Interviewer: A histidine, the residue that gives this protein family its name, sits among the helices of the site. The target is an HPt domain-containing protein from Dyadobacter, possibly just one domain of it, and the binder is an 89-residue minibinder.

The target sequence is: MIDLSLLKNLMSGDEKLVARFILIFKTQVPAQVRQLPGLCENQEWEELSTSFHSLKTQFSYLGITEFAEQMREMEENVDNGDTSSIAAGISQFIKAFDQFMQAEFPENSL

The starting binder is: KSARYLMAERIAKYSKSATAKGFAKEALANYELLEKAQAELAREEAKPTRNSPEGKAIIRAIKDRIRGYKTQIMFKENVAFSIERDLNQ

Predicted structure:
Amino acid sequence: MIDLSLLKNLMSGDEKLVARFILIFKTQVPAQVRQLPGLCENQEWEELSTSFHSLKTQFSYLGITEFAEQMREMEENVDNGDTSSIAAGISQFIKAFDQFMQAEFPENSL
Amino acid sequence: KSARYLMAERIAKYSKSATAKGFAKEALANYELLEKAQAELAREEAKPTRNSPEGKAIIRAIKDRIRGYKTQIMFKENVAFSIERDLNQ
Repeated sequence: MIDLSLLKNLMSGDEKLVARFILIFKTQVPAQVRQLPGLCENQEWEELSTSFHSLKTQFSYLGITEFAEQMREMEENVDNGDTSSIAAGISQFIKAFDQFMQAEFPENSL
Repeated sequence: KSARYLMAERIAKYSKSATAKGFAKEALANYELLEKAQAELAREEAKPTRNSPEGKAIIRAIKDRIRGYKTQIMFKENVAFSIERDLNQ
């Protein structure tokens, strides 16, 4: 479920900026999500951690706290060298993310 | 300097949108913080104590800040670039 309270506060109540962020989110976040499996397969741990951090922040701005928490957990695991479950975590996340995007932005899922 | 950095400089200097200029200037401020943090990281990673518990904690804290700066740069640039693209239509 999307909650725009935080994003509205960040944008000082500017509804046009909120809408612009959502538009950017709809194009940029799916692309970033698609890159996660490759980063993990190539063991690019620093870039993967940076991507998890970026996604965590963007999901938090939209109040998608379940995905933000998943990103935080995987970022922490990578940073601690606990990388054995990351590929499975990414796969499970992507399945949930694709379903979420289809439900919330059906025209974007194509 | 990257193409995105140069675009942020151009927007900060020349954009007709005060909002786009503001986001671009914030991105540039974060580029400066990033550069300083990267230099700080390099110095800490060069120390013989880098693998001590204290050294690892310092390095981790700097890496956390670097990731935050990179995230803010991406966010601020994307908004500024999106506004500027619409203005140029």

How do they meet?

Designer: Every structure and outcome here is a computational prediction, with no experimental measurement behind it. The binder's third helix crosses that histidine, the target's H53, running from an acidic patch at E46, E75 and D79 toward R20. Its second helix adds contacts with the target's M11 and L17. Each round is compared with the best design so far, called the reference.

Interviewer: The first replacement is A39E. What does that alanine touch?

Designer: It lies in the binder's second helix, without lasting contact with the target. The replacement is predicted to be neutral. Glutamate finds no partner either, which probably explains the indifference, and the starting design remains the reference.

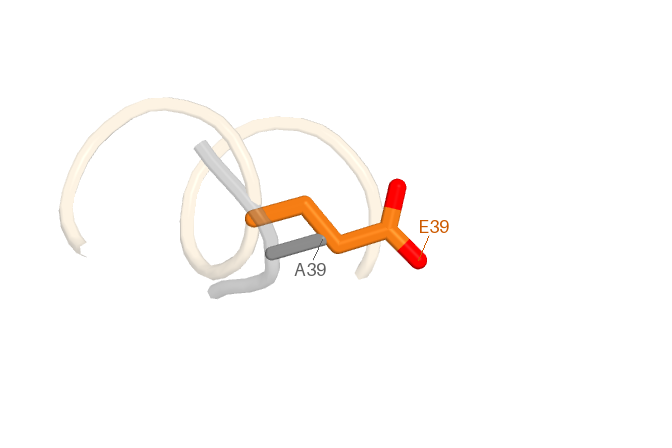
A39E has no target residue near enough to draw; close-ups show the old side chain in gray, the new in orange and target residues in blue. Dashes in these pictures mark polar contacts in a single prediction; the text follows the consensus of the predictions, so the two can differ.

Interviewer: What about T71S together with F75L, in the third helix?

Designer: The binder's T71 rests against the target's H53, S54 and T57, and F75 against M11, F21 and Y61. The pair is disfavored by the calculation, and the binder can no longer be placed reliably. Both side chains shrink, so lost packing is plausible, but neither can be blamed alone.

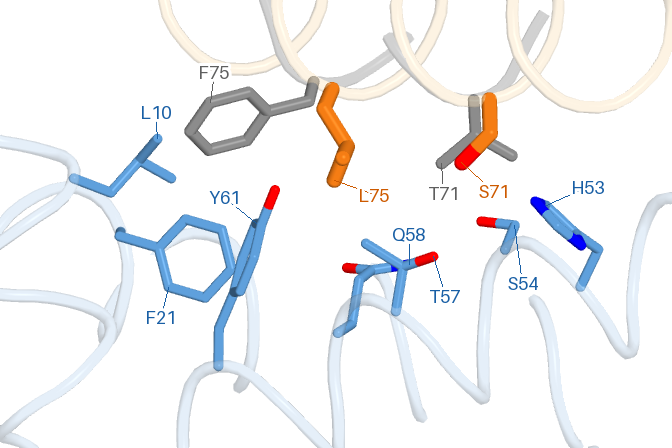
T71S and F75L are shown with target residues including F21, H53, S54, T57 and Y61.

Interviewer: How does I83K fare?

Designer: The binder's I83 leans on the target's R20. Lysine here is predicted to be strongly deleterious. No dependable bound arrangement emerges, perhaps because a nonpolar neighbor of the arginine becomes a competing positive charge.

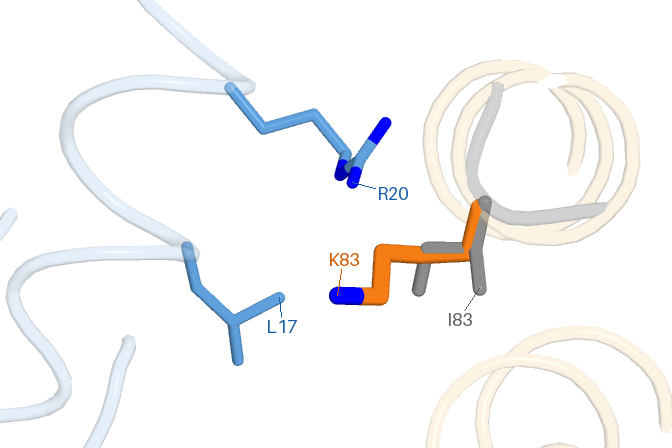
I83K is overlaid on the reference pose beside the target's L17 and R20.

Interviewer: And the charge reversal K63E?

Designer: The binder's K63 only grazes the target's E46. The calculation strongly disfavors the reversal and leaves the binder's position uncertain. Glutamate may be repelled by the acidic patch, since charges act without close packing.

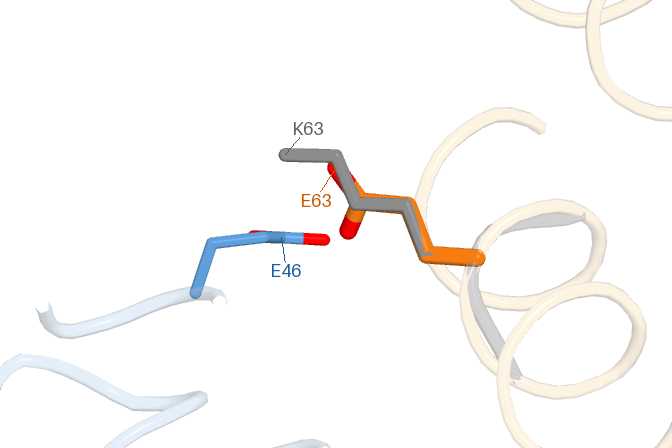
K63E is superimposed on the reference pose near the target's E46.

Interviewer: This round combines R67H and S82Q. What do the original residues do?

Designer: The binder's R67 forms salt bridges with the target's E46, E75 and D79 while lying against S49, T50 and H53. The binder's S82 hydrogen bonds to R20 and nestles against it and I24. The combination is predicted to be highly deleterious, with no trustworthy model of the complex. Histidine lacks arginine's reach and steady charge, and glutamine may crowd the serine's space, but their effects are not separated.

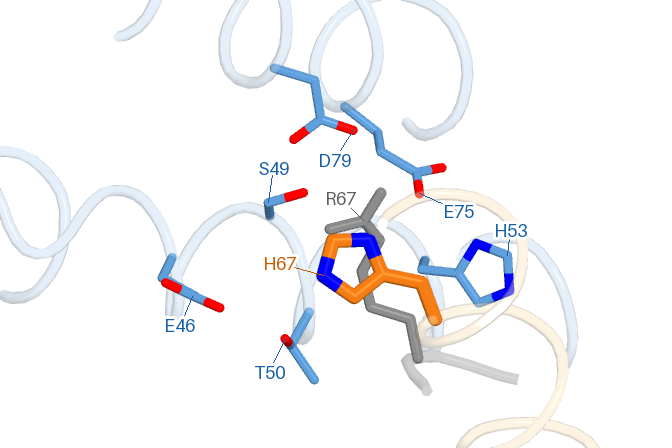
R67H appears with the target's E46, S49, T50, H53, E75 and D79.

Interviewer: What happens with R67A plus I83A?

Designer: These are the binder's arginine at the acidic patch and its isoleucine beside the target's R20. The pair is heavily disfavored by the calculation, and the docking is unresolved. Alanines would remove salt bridges at one end and packing at the other, and either loss could matter.

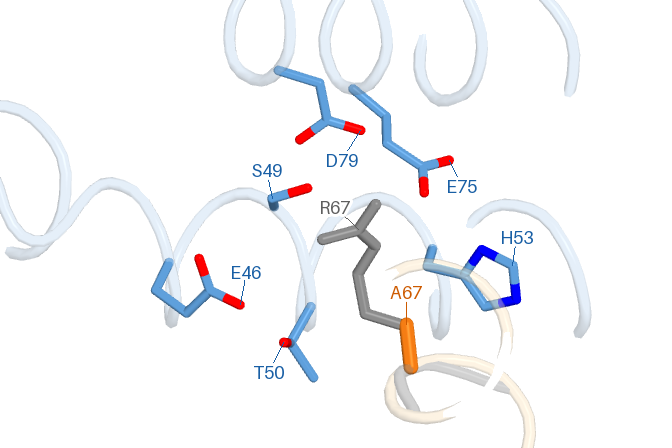
R67A is laid onto the reference pose among target residues including E46, H53, E75 and D79.

Interviewer: G68N adds a side chain. With what result?

Designer: The binder's G68 makes only glancing contact with the target's H53. The predicted effect is neutral. Asparagine does hydrogen bond to H53, but the cost of shedding water may cancel the gain. Glycine stays.

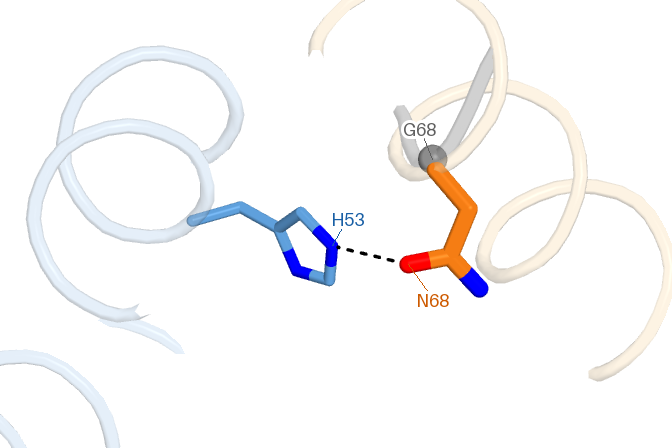
G68N is shown next to the target's H53.

Interviewer: Back at position 63, what does K63N do?

Designer: It replaces the lysine at the fringe of the target's E46, and is predicted to be strongly deleterious. The binder has no clear placement. Since asparagine is uncharged, repulsion alone cannot explain both results here; losing lysine's positive charge near the acidic patch would fit both.

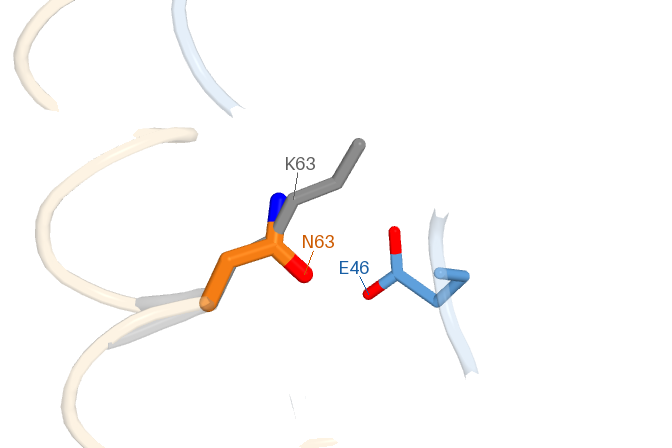
K63N is overlaid on the reference pose with the target's E46.

Interviewer: And V79L?

Designer: The binder's V79 just brushes the target's L17, R20 and I24. Leucine is predicted to be beneficial, and this variant becomes the reference. L79 settles against R20, suggesting that its extra reach helps. The binder's F75 also trades contacts with the target's M11 and F21 for T57 and Q58, so repacking may contribute.

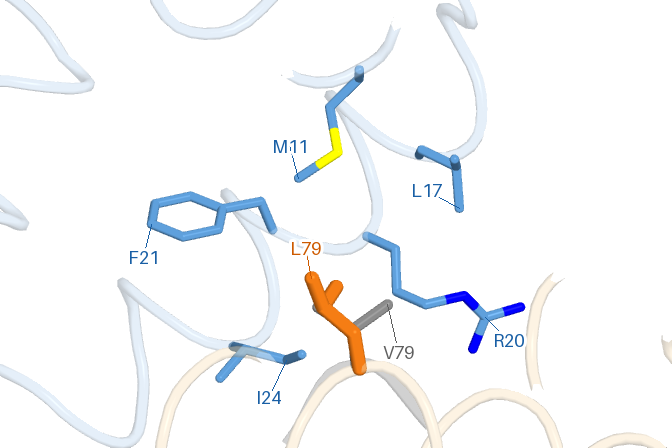
V79L is drawn with the target's M11, L17, R20, F21 and I24.

Interviewer: D64E keeps the charge and adds length. How does it compare?

Designer: In the reference, the binder's D64 is close to the target's similarly negative E75. The replacement is favored by the calculation and is carried forward with V79L. E64 now lies near another acid, the target's D79, and the binder's R67 loses a hydrogen bond to S49. These contacts do not explain the gain.

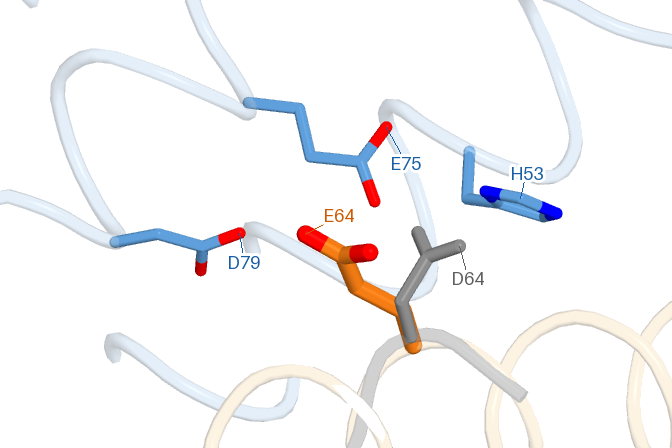
D64E appears beside the target's H53, E75 and D79.

Interviewer: What of R60L with F75I?

Designer: The binder's R60 hydrogen bonds to the target's N80 and the backbone of D79, while F75 lies against T57, Q58 and Y61. Together the replacements are predicted to be strongly beneficial, and both enter the reference. L60 rests on the target's D79, and I75 keeps Q58 and Y61. The binder's L79 now reaches M11 and F21, although its N78 loses a hydrogen bond to Q28. Better nonpolar packing may be responsible, but the credit cannot be divided between the two.

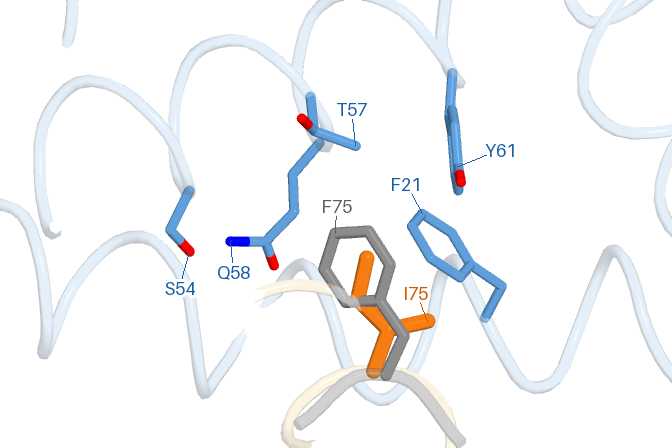
F75I is shown with the target's F21, S54, T57, Q58 and Y61.

Interviewer: How does D86Y turn out?

Designer: The binder's D86 makes a salt bridge with the target's R20. Tyrosine is strongly disfavored by the calculation, which settles on no convincing complex. The likely cost is the lost charge pair, possibly compounded by the ring's bulk.

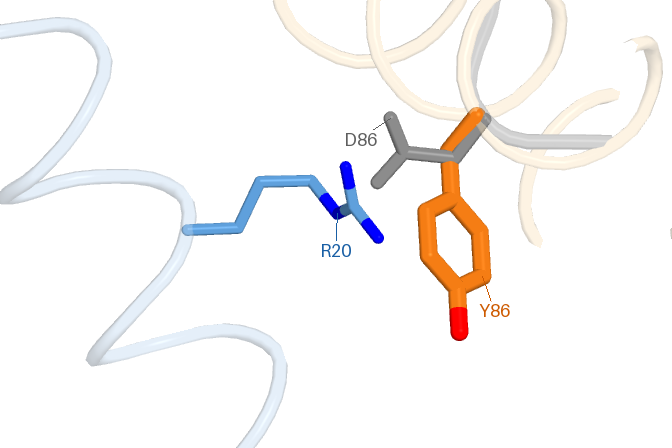
D86Y is superimposed on the reference pose beside the target's R20.

Interviewer: L79I swaps one isomer for another. What follows?

Designer: The binder's L79 now fits against the target's M11, R20, F21 and I24. The swap is predicted to be neutral, so leucine stays. Isoleucine only skims those residues and L17. The looser contacts do not account for the even result, though similar size and nonpolar character may be enough.

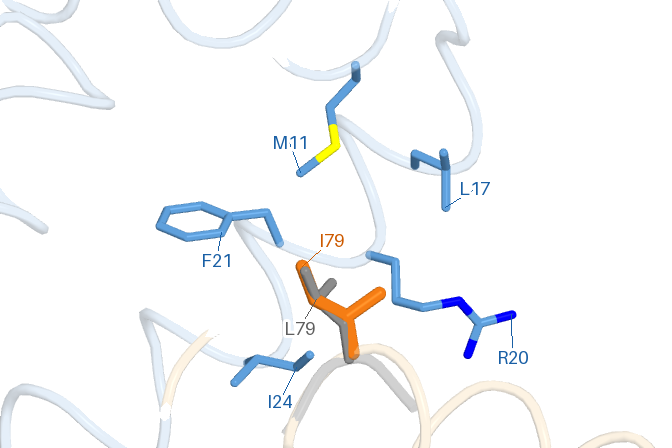
L79I is drawn among the target's M11, L17, R20, F21 and I24.

Interviewer: And T71H?

Designer: In the reference, the binder's T71 sits against the target's S54 and T57. A strongly deleterious effect is predicted, and the binding geometry becomes uncertain. A histidine ring may be too large where the helices approach closely.

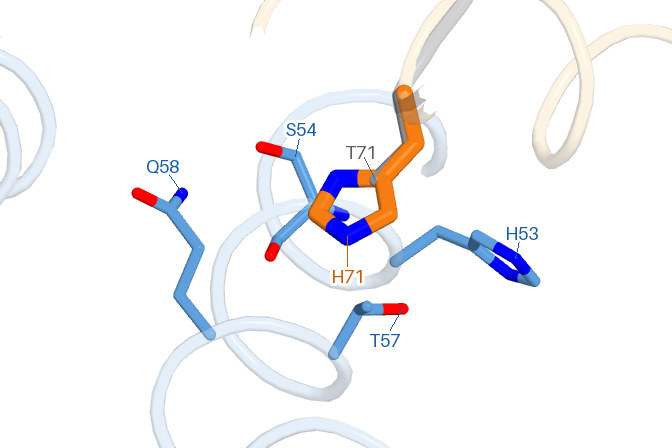
T71H is laid onto the reference pose with the target's H53, S54, T57 and Q58.

Interviewer: What about N88M?

Designer: N88, near the binder's end, has no persistent partner on the target. Methionine is predicted to be neutral and is not kept. It makes no steady contact either, so the position probably lies outside the interface.

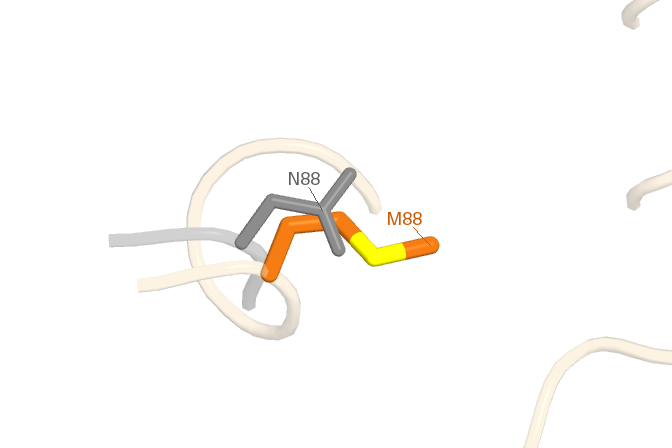
N88M is shown with no target residue close enough to draw.

Interviewer: What does L79D do?

Designer: It replaces the binder leucine that meets the target's M11, R20, F21 and I24. The calculation disfavors it by a wide margin and cannot place the binder with confidence. Although R20 offers an opposite charge, the other neighbors are nonpolar, and burying a short, charged side chain among them is probably costly.

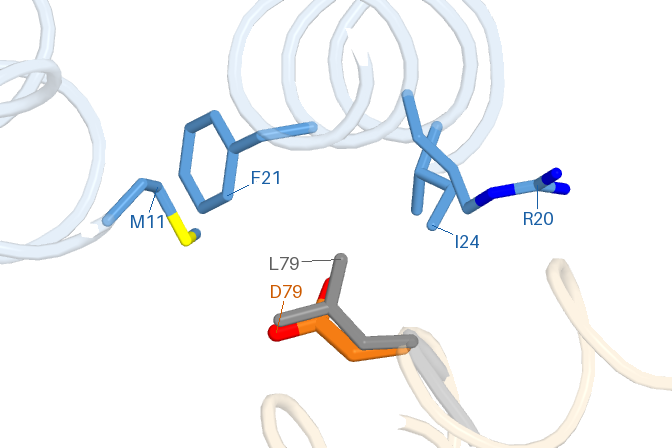
L79D is overlaid on the reference pose among the target's M11, R20, F21 and I24.

Interviewer: And N78I?

Designer: The binder's N78 rests on the target's I24. The replacement is predicted to be highly deleterious. Isoleucine still touches I24, but the binder's I75 loses contact with Q58, and its L79 with F21. The branched side chain may nudge the helix out of its fit.

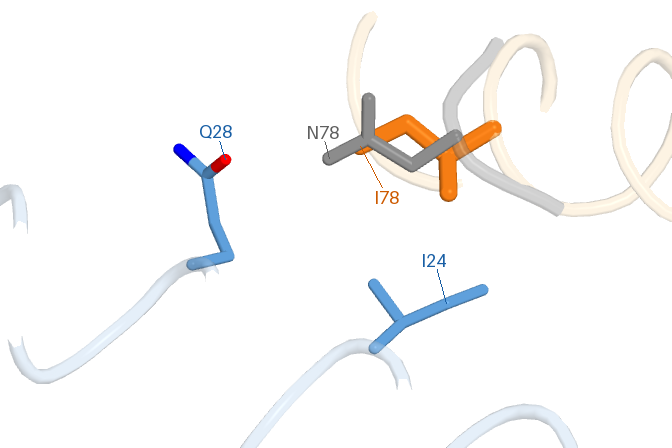
N78I appears with the target's I24 and Q28.

Interviewer: Which design ranks highest overall?

Designer: The one carrying R60L, D64E, F75I and V79L. It is strongly favored over the start by the calculation, and its interface is predicted with confidence.

Its sequence is: KSARYLMAERIAKYSKSATAKGFAKEALANYELLEKAQAELAREEAKPTRNSPEGKAIILAIKERIRGYKTQIMIKENLAFSIERDLNQ

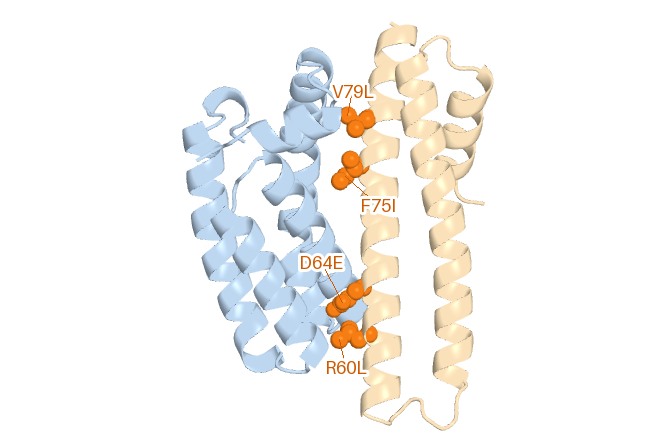
The final complex shows the target in pale blue and the binder in pale orange, with side chains that differ from the start as orange spheres.

Interviewer: So what does this target want from a binder?

Designer: The predictions favor a helix with complementary charges at both ends of the interface and close packing between. At the target's acidic patch, that means the binder's R67 for salt bridges and K63 nearby, though R67 is only ever replaced alongside another residue. Glutamate is preferred to aspartate at 64, for unclear reasons.

In the middle, they favor the binder's compact T71, N78 against the target's I24, and leucine or isoleucine at 79, facing M11, R20, F21 and I24. The binder's L60 and I75 are supported as a pair, and its Q72 retains a modelled hydrogen bond to Y61. Around the target's R20, the favored arrangement is the binder's S82 for hydrogen bonding, I83 for packing and D86 for a salt bridge.

On the binder, the predictions argue against removing the positive charge at 63, putting histidine at 71, isoleucine at 78 or tyrosine at 86, and introducing an acid at 79 or a lysine at 83.